The target is a DUF503 domain-containing protein from a Marinimicrobia bacterium.

Target sequence: MTIGFLKLDIYLPGASSMKDKRSVVNSIKSRVRNKYNVSIAETEPNNYWGKVSLGIATINDSYSVVSNTLADIEKFIETNFSVVIMGRTVEYL

Starting nanobody, numbered sequentially along the chain: QVQLQESGGGLVQAGGSLRLSCAASGSIDEAIVTGWYRQAPGKQRELLASILSTGRTNYADSVKDRFTISRDNAKNTVYLQINSLKPEDTAVYYCNSAYEDPDGGWYEYWGQGTQVTVSS

Backbone model:
């Protein structure tokens, strides 16, 4: 049994309000939850419109299923949203 | 303050190539991320490519086999090589850079843009 946690540090280019930030973040969370069996949340709230940190957690029997799911989610975010992933960390338990 | 200036746009036939330049007035190697974007009339600005301070690059799926981002820190310049151009690539191309200062302040800077026009 493996638990995986992925933290993504994301740049939101051209965001001009906290409303813009929330709109993008809510869309990412909704679409990721709809496509993958994971928990996703903002992990380090801040006052800057242009950056956000997301935490993603999932569990499975198989390490490779966990690691592939997290990699797929990272790629899904990069390809379906106009955002830049500036950093990532991953932990397995 | 950082000022960014794009150059290298112009008129090109379909199938052609251009190299766009984004020259910075400040150190581009201190930017956390530098990216290239485009905006066609009536469309939203789209991210094409990015390069991190670490050198990691990423590309939009629509351009990943045709466009290449690179950085020359000695010239304070980030380039976008755009190959196999199609009429759909016609747009204003912008670069941007984002910085975080030691106190946690977040800053982004945008260039004025350079026009790319691809004729059929």
């Amino acid at each position: 049994m493996t638990i995986g946690f992925l933290k993504l540090d994301i740049y939101l280019p051209g965001a001009s309000s906290m409303k813009d930030k929330r709109s993008v973040v809510n869309s990412i969370k909704s679409r990721v939850r709809n496509k993958y069996n994971v928990s996703i949340a903002e992990t380090e709230p801040n006052n800057y419109w242009g950056k956000v940190s997301l935490g993603i957690a999932t569990i499975n029997d198989s390490y490779s299923v966990v690691s592939n799911t997290l990699a797929d989610i990272e790629k899904f975010i990069e390809t379906n949203f106009s955002v830049v992933i500036m950093g990532r960390t991953v932990e397995y338990l | 303050q950082v000022q960014l200036q794009e150059s290298g746009g112009g008129l090109v036939q379909a199938g052609g190539s251009l190299r766009l330049s984004c020259a910075a007035s400040g150190s581009i190697d201190e930017a956390i991320v530098t990216g290239w974007y485009r905006q066609a009339p009536g469309k939203q600005r789209e991210l094409l490519a990015s390069i991190l301070s670490t050198g990691r690059t990423n590309y939009a799926d629509s351009v990943k086999d045709r466009f290449t981002i690179s950085r020359d820190n000695a010239k304070n310049t980030v380039y976008l090589q755009i190959n196999s151009l199609k009429p759909e690539d016609t747009a204003v191309y912008y670069c941007n850079s984002a910085y975080e200062d030691p106190d946690g302040g977040w800053y982004e800077y945008w260039g004025q843009g350079t026009q790319v026009t691809v004729s059929s």

All structures and binding outcomes here are computer predictions, not measurements.

The first round combines W106I and E108P, and predicted binding deteriorates. In the binder's CDR3, Trp106 lies against target Tyr11, Tyr48, Gly50, Lys51 and Met86, and the smaller isoleucine gives up Tyr48 and Gly50. Proline cannot reproduce the hydrogen bonds from Glu108 to target Tyr11 and the Gly14 backbone. Either loss could be responsible, and the starting design remains the current lead.

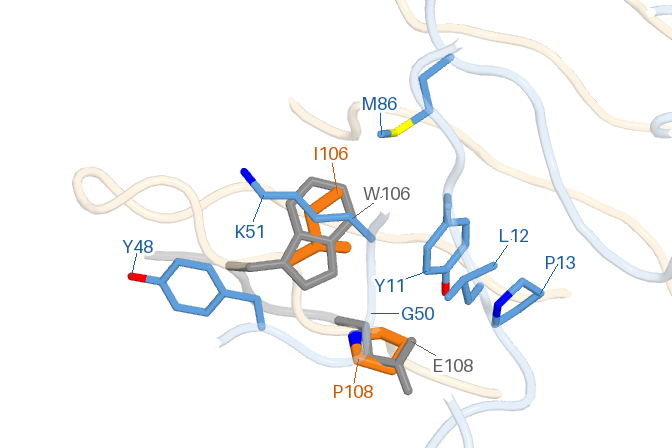
W106I and E108P near target Tyr11, Tyr48 and Lys51, with old side chains in gray, new ones in orange and target residues in blue. The close-ups each come from a single predicted structure, whose polar contacts are dashed; the discussion ignores those that don't recur across predictions.

In the model, N58Q with Y59T, both in CDR2, appears to leave the binder better at binding. Asn58 only grazes target Glu78, whereas the longer glutamine rests on it and hydrogen-bonds to the backbone of target Val83 and Ile85. Binder Asp61 also gains a salt bridge to target Lys75. Neither residue at 59 makes steady contact, so glutamine's reach is the likelier cause. Both mutations are carried forward.

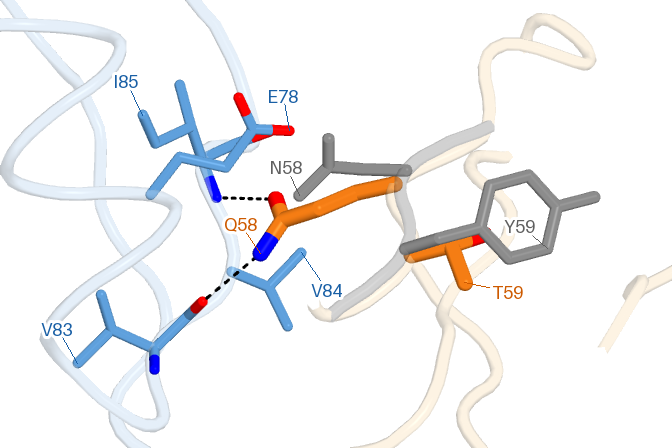
N58Q and Y59T, with target Glu78, Val83, Val84 and Ile85.

The binder is next changed by Q58R and G105Q, with essentially no net effect on predicted binding. Arg58 trades the backbone hydrogen bonds for a salt bridge to target Glu78. In CDR3, Gln105 settles against target Tyr48 as binder Trp106 leaves it. Gains and losses may cancel, and the current lead stands.

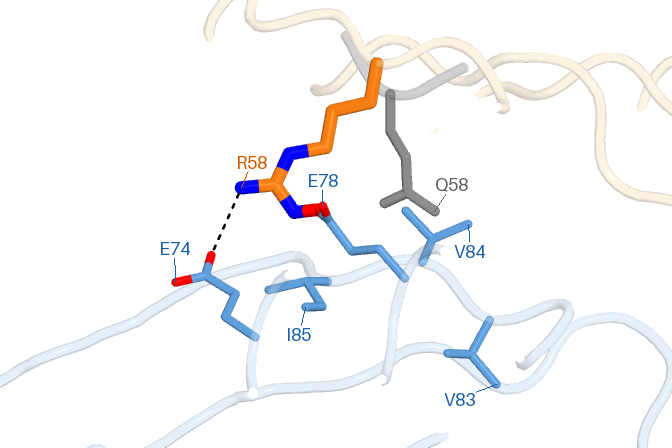
Q58R beside target Glu78, Val83 and Ile85.

Carrying I32F, the binder is expected to attach less firmly. The CDR1 ring presses on target Met86, which isoleucine only brushes, but the salt bridge from binder Glu100 to target Lys51 disappears. That loss may outweigh the added packing, and the mutation is dropped.

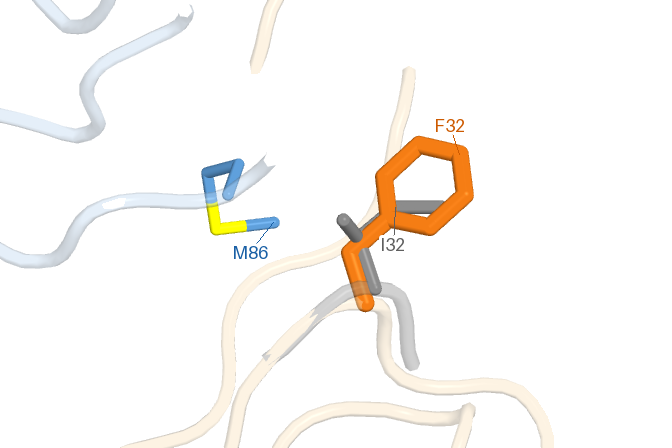
I32F beside target Met86.

W106I is then tried alone, and the modelled grip tightens. Ile106 keeps target Tyr11, Gly50 and Lys51 while releasing Tyr48 and Met86. Binder Asp103 and Gly104 gain backbone hydrogen bonds to target Tyr48 and Lys51, respectively, suggesting that a smaller side chain lets the loop sit better. The mutation joins the current lead and casts suspicion on E108P in the first round.

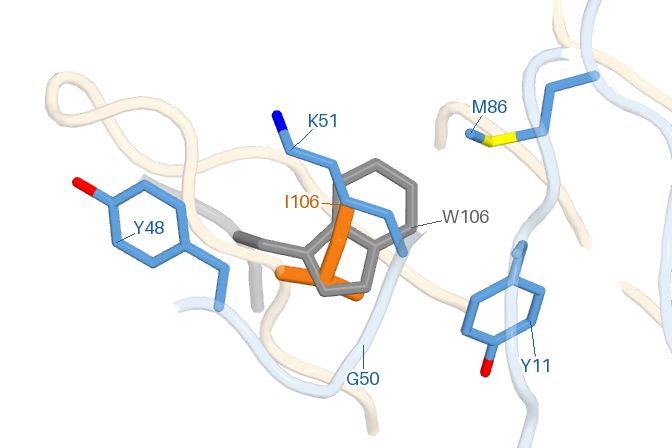
W106I among target Tyr11, Tyr48, Gly50, Lys51 and Met86.

For V33E, Q58E and E108N together, the prediction is far poorer binding. No reliable pose emerges, so only the old contacts offer clues. Glu33 puts a charge where valine meets target Tyr11 and Val84, Glu58 would face the like-charged target Glu78, and Asn108 is shorter than the glutamate it replaces. None is kept.

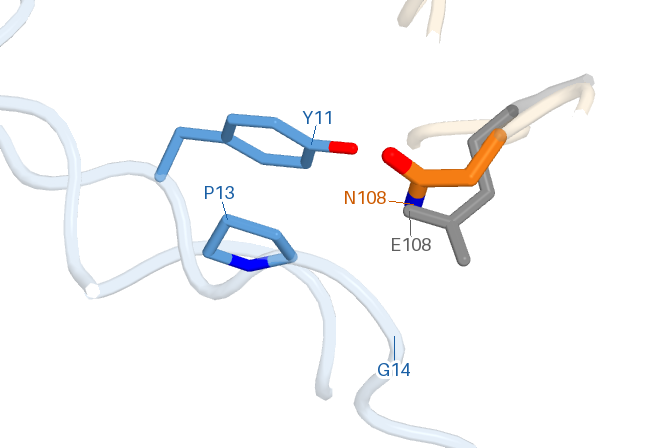
E108N laid onto the earlier design's pose, near target Tyr11, Pro13 and Gly14.

With I32F and T54G, predicted binding declines relative to the current lead. Phe32 adds target Tyr11 to the Met86 contact that isoleucine now makes, while CDR2 position 54 has no steady contact before or after. The contacts do not explain the decline, and the pair is discarded.

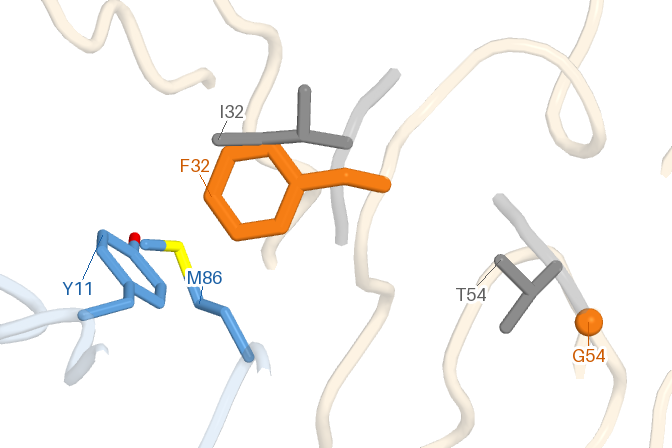
I32F and T54G, with target Tyr11 and Met86.

Combining I32F, S50A and G105Y appears to make a better binder in the model. Phe32 again spans target Tyr11 and Met86, Ala50 in CDR2 draws back from target Val84, and Tyr105 lies against target Tyr48, which glycine scarcely reaches. Binder Gln58 picks up Val84, and binder Asp61 exchanges its salt bridge for hydrogen bonds to target Thr79. Given the earlier results with I32F, the gain probably depends on one or both of its partners. All three enter the current lead.

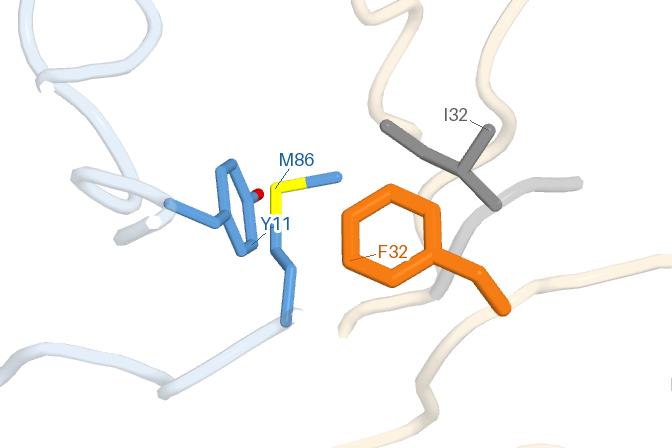
I32F between target Tyr11 and Met86.

The single change E108Q brings a large predicted impairment. Glutamine keeps the hydrogen bond to target Tyr11 but loses the one to the Gly14 backbone. Binder Trp110 also leaves target Pro13, and binder Asp61 loses its bonds to target Thr79. Since the two side chains are nearly the same size, the charged carboxylate, a strong hydrogen-bond acceptor, seems to be what matters. Glu108 stays.

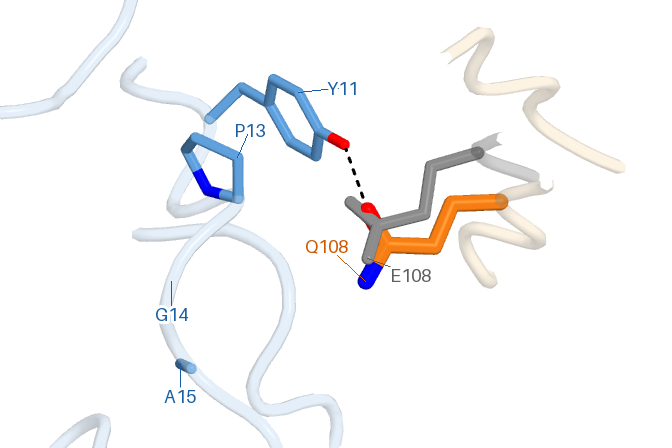
E108Q near target Tyr11, Pro13 and Gly14.

Bearing N96Y in CDR3, the binder is predicted to hold much less firmly. Asparagine's hydrogen bond to target Tyr11 gives way to ring packing on Tyr11 and Pro13. Backbone bonds from binder Leu47 to target Ser82 and from binder Asp61 to target Thr79 vanish, suggesting that the bulk displaces the framework. Asn96 is retained.

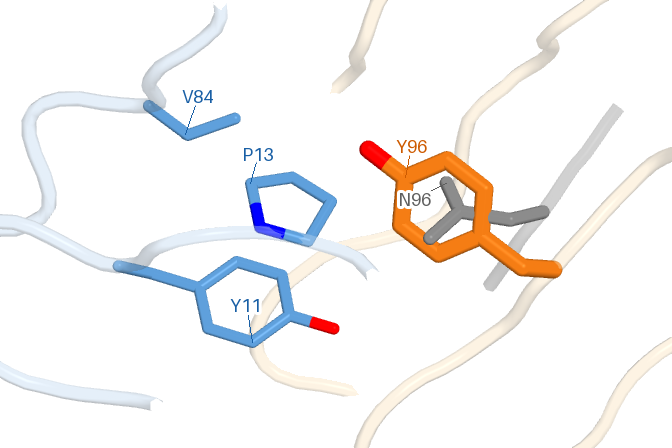
N96Y near target Tyr11, Pro13 and Val84.

F32V with Q58R loosens the computed grip. Valine loses target Tyr11 and hardly reaches Met86. Arg58 again swaps backbone hydrogen bonds for a salt bridge to target Glu78, while binder Arg56 loses its own bridge to that residue, so the new charge may merely replace an existing one. The current lead is unchanged.

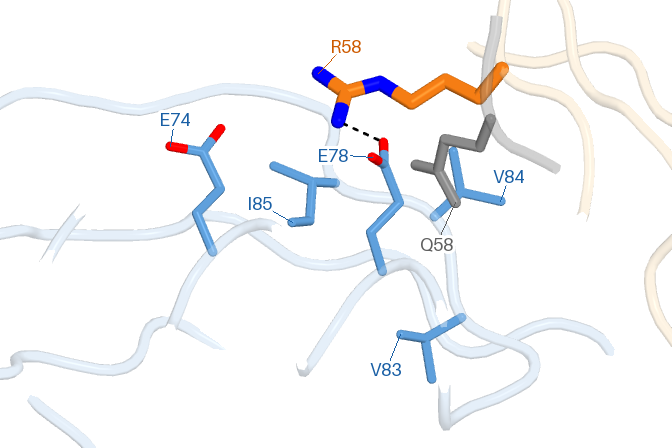
Q58R with target Glu74, Glu78, Val83 and Ile85.

The verdict on F32Y with L52N is much poorer predicted binding, with no dependable pose. Phe32 contacts target Tyr11 and Met86, and Leu52 in CDR2 skims target Val84 and Ile85. Both mutations bring polar groups to a largely hydrophobic surface, where shedding water could be costly. Neither is adopted.

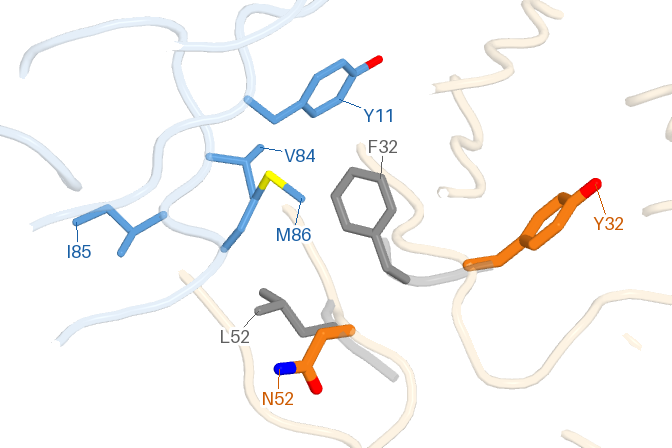
F32Y and L52N laid onto the earlier design's pose, near target Tyr11, Val84, Ile85 and Met86.

Under V33F, A98F and I106D, predicted binding deteriorates sharply. The model cannot place this binder with confidence. All three original side chains lie against target Tyr11, so two new rings may crowd it, while aspartate puts a charge in place of a hydrophobic contact. The set is rejected.

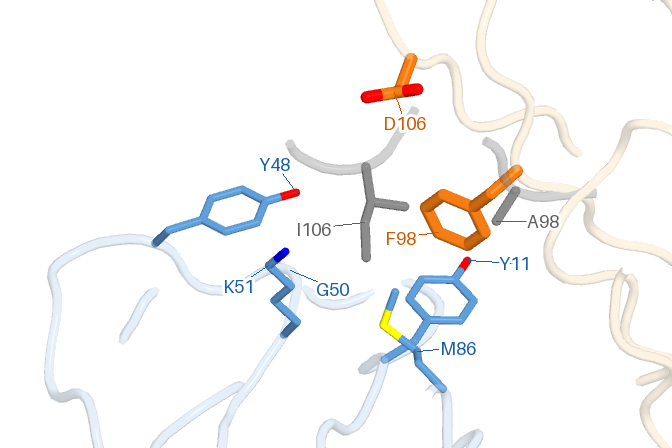
I106D and A98F laid onto the earlier design's pose, near target Tyr11, Tyr48, Lys51 and Met86.

V33M, A98Y and I106M appear to leave the modelled binder far worse at binding. Met33 keeps valine's partners, and Tyr98 extends from target Tyr11 to Tyr48 and Met86. However, Met106 loses target Tyr11, Met86 and the backbone bond to Tyr48, and binder Phe32 also leaves Tyr11. The added bulk seems to displace useful neighbors, and the current lead holds.

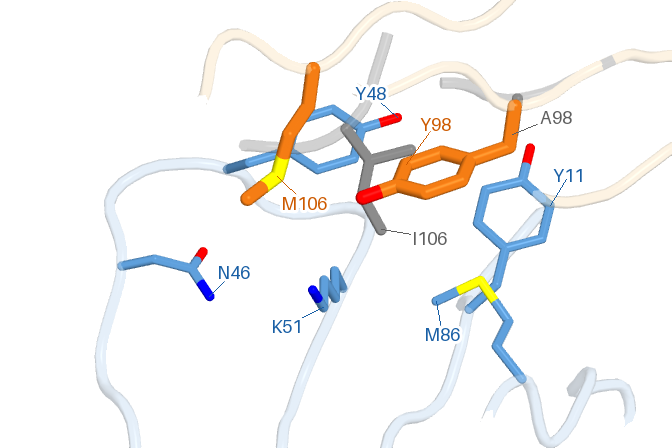
I106M and A98Y near target Tyr11, Tyr48, Lys51 and Met86, with the old binder laid onto the new pose.

Changing the binder by Q58Y and Y105F produces a severe predicted impairment. The binder docks differently, with Tyr58 on target Pro13, away from glutamine's backbone partners, and Phe105 no longer on target Tyr48. Losing the glutamine's hydrogen bonds plausibly frees the pose, though the missing hydroxyl at 105 may contribute. Both are set aside.

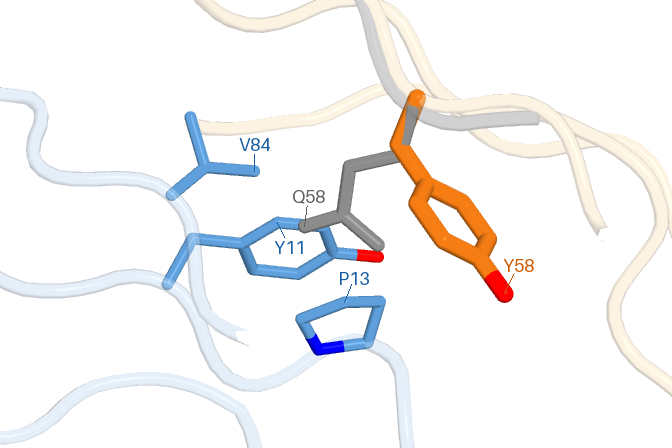
Q58Y near target Tyr11, Pro13 and Val84, with the old binder laid onto the new pose.

Carrying T59Y, the binder is expected to attach with about equal firmness. Either side chain only skims the target around Thr79, although binder Asp61 loses a hydrogen bond there. This reversal suggests that Q58's side chain, rather than the threonine, drove the second round's gain. The current lead keeps Thr59.

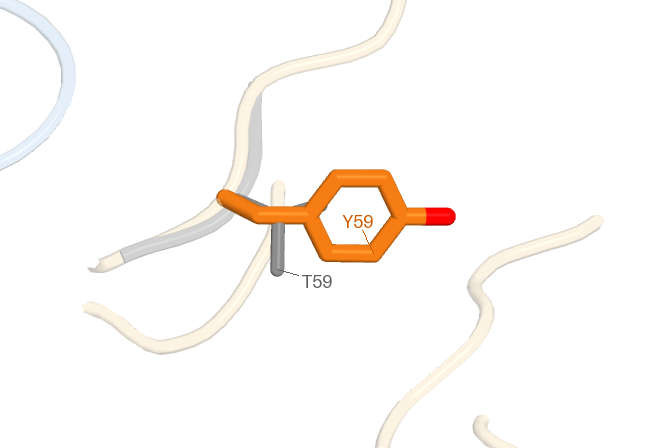
T59Y, with no target residue close enough to be drawn.

L52V, T59M and E100P together weaken the modelled grip. Positions 52 and 59 make only glancing contact before and after, but proline in CDR3 removes the salt bridge from Glu100 to target Lys51. Binder Arg56 also loses its bridge to target Glu78. These lost charge pairs are a plausible cause, and the mutations are not kept.

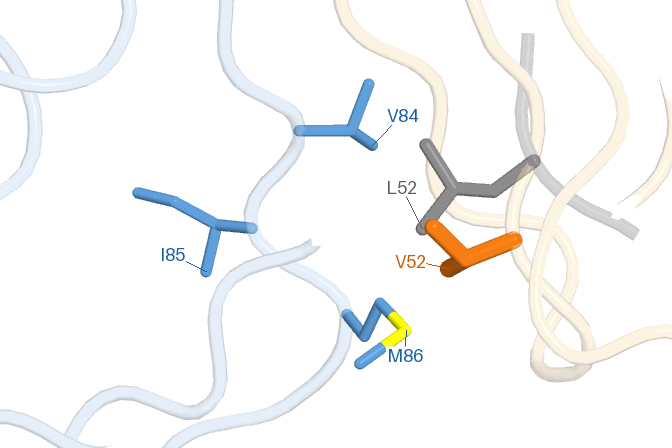
L52V beside target Val84, Ile85 and Met86.

For A98F, G104D and Y105K, the computed result is far poorer binding. No trustworthy pose is found. Phe98 may crowd target Tyr11, Asp104 may constrain the glycine backbone that bonds to target Lys51, and Lys105 removes the ring lying against target Tyr48. None is carried forward.

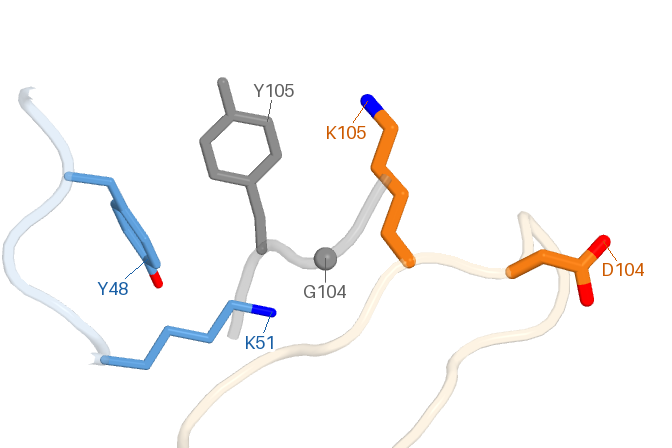
G104D and Y105K laid onto the earlier design's pose, near target Tyr48 and Lys51.

The best design overall comes from the eighth round and carries I32F, S50A, N58Q, Y59T, G105Y and W106I. It has a confidently modelled interface and is predicted to bind far better than the start.

Final sequence: QVQLQESGGGLVQAGGSLRLSCAASGSIDEAFVTGWYRQAPGKQRELLAAILSTGRTQTADSVKDRFTISRDNAKNTVYLQINSLKPEDTAVYYCNSAYEDPDGYIYEYWGQGTQVTVSS

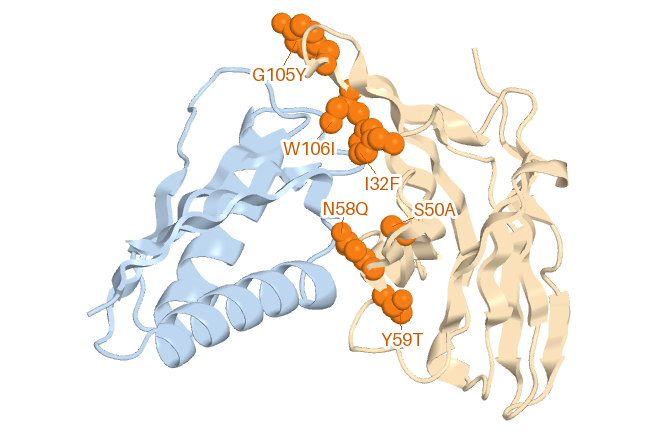
The whole final complex, with the target in pale blue, the binder in pale orange and side chains that differ from the start as orange spheres.

The predictions favor a binder that surrounds target Tyr11 with hydrogen-bonding partners and compact hydrophobic groups. The clearest requirements are glutamate at binder position 108, which also reaches the target's Gly14 backbone, and a small polar asparagine at 96. Isoleucine is preferred to tryptophan at 106, and valine at 33 and alanine at 98 complete the packing. Binder Phe32 and Tyr105 cover target Met86 and Tyr48, but are supported only as a set with Ala50.

Elsewhere, the model favors glutamine at binder position 58 to engage the target backbone at Val83 and Ile85, along with salt bridges from binder Glu100 to target Lys51 and from binder Arg56 to target Glu78. Binder position 59 appears tolerant. The changes to avoid are neutralizing Glu108, putting a ring at 96 and, on the weaker evidence of combined mutations, adding bulk at 33 or 98 or placing polar or charged groups against the target's hydrophobic patch of Tyr11, Val84 and Met86.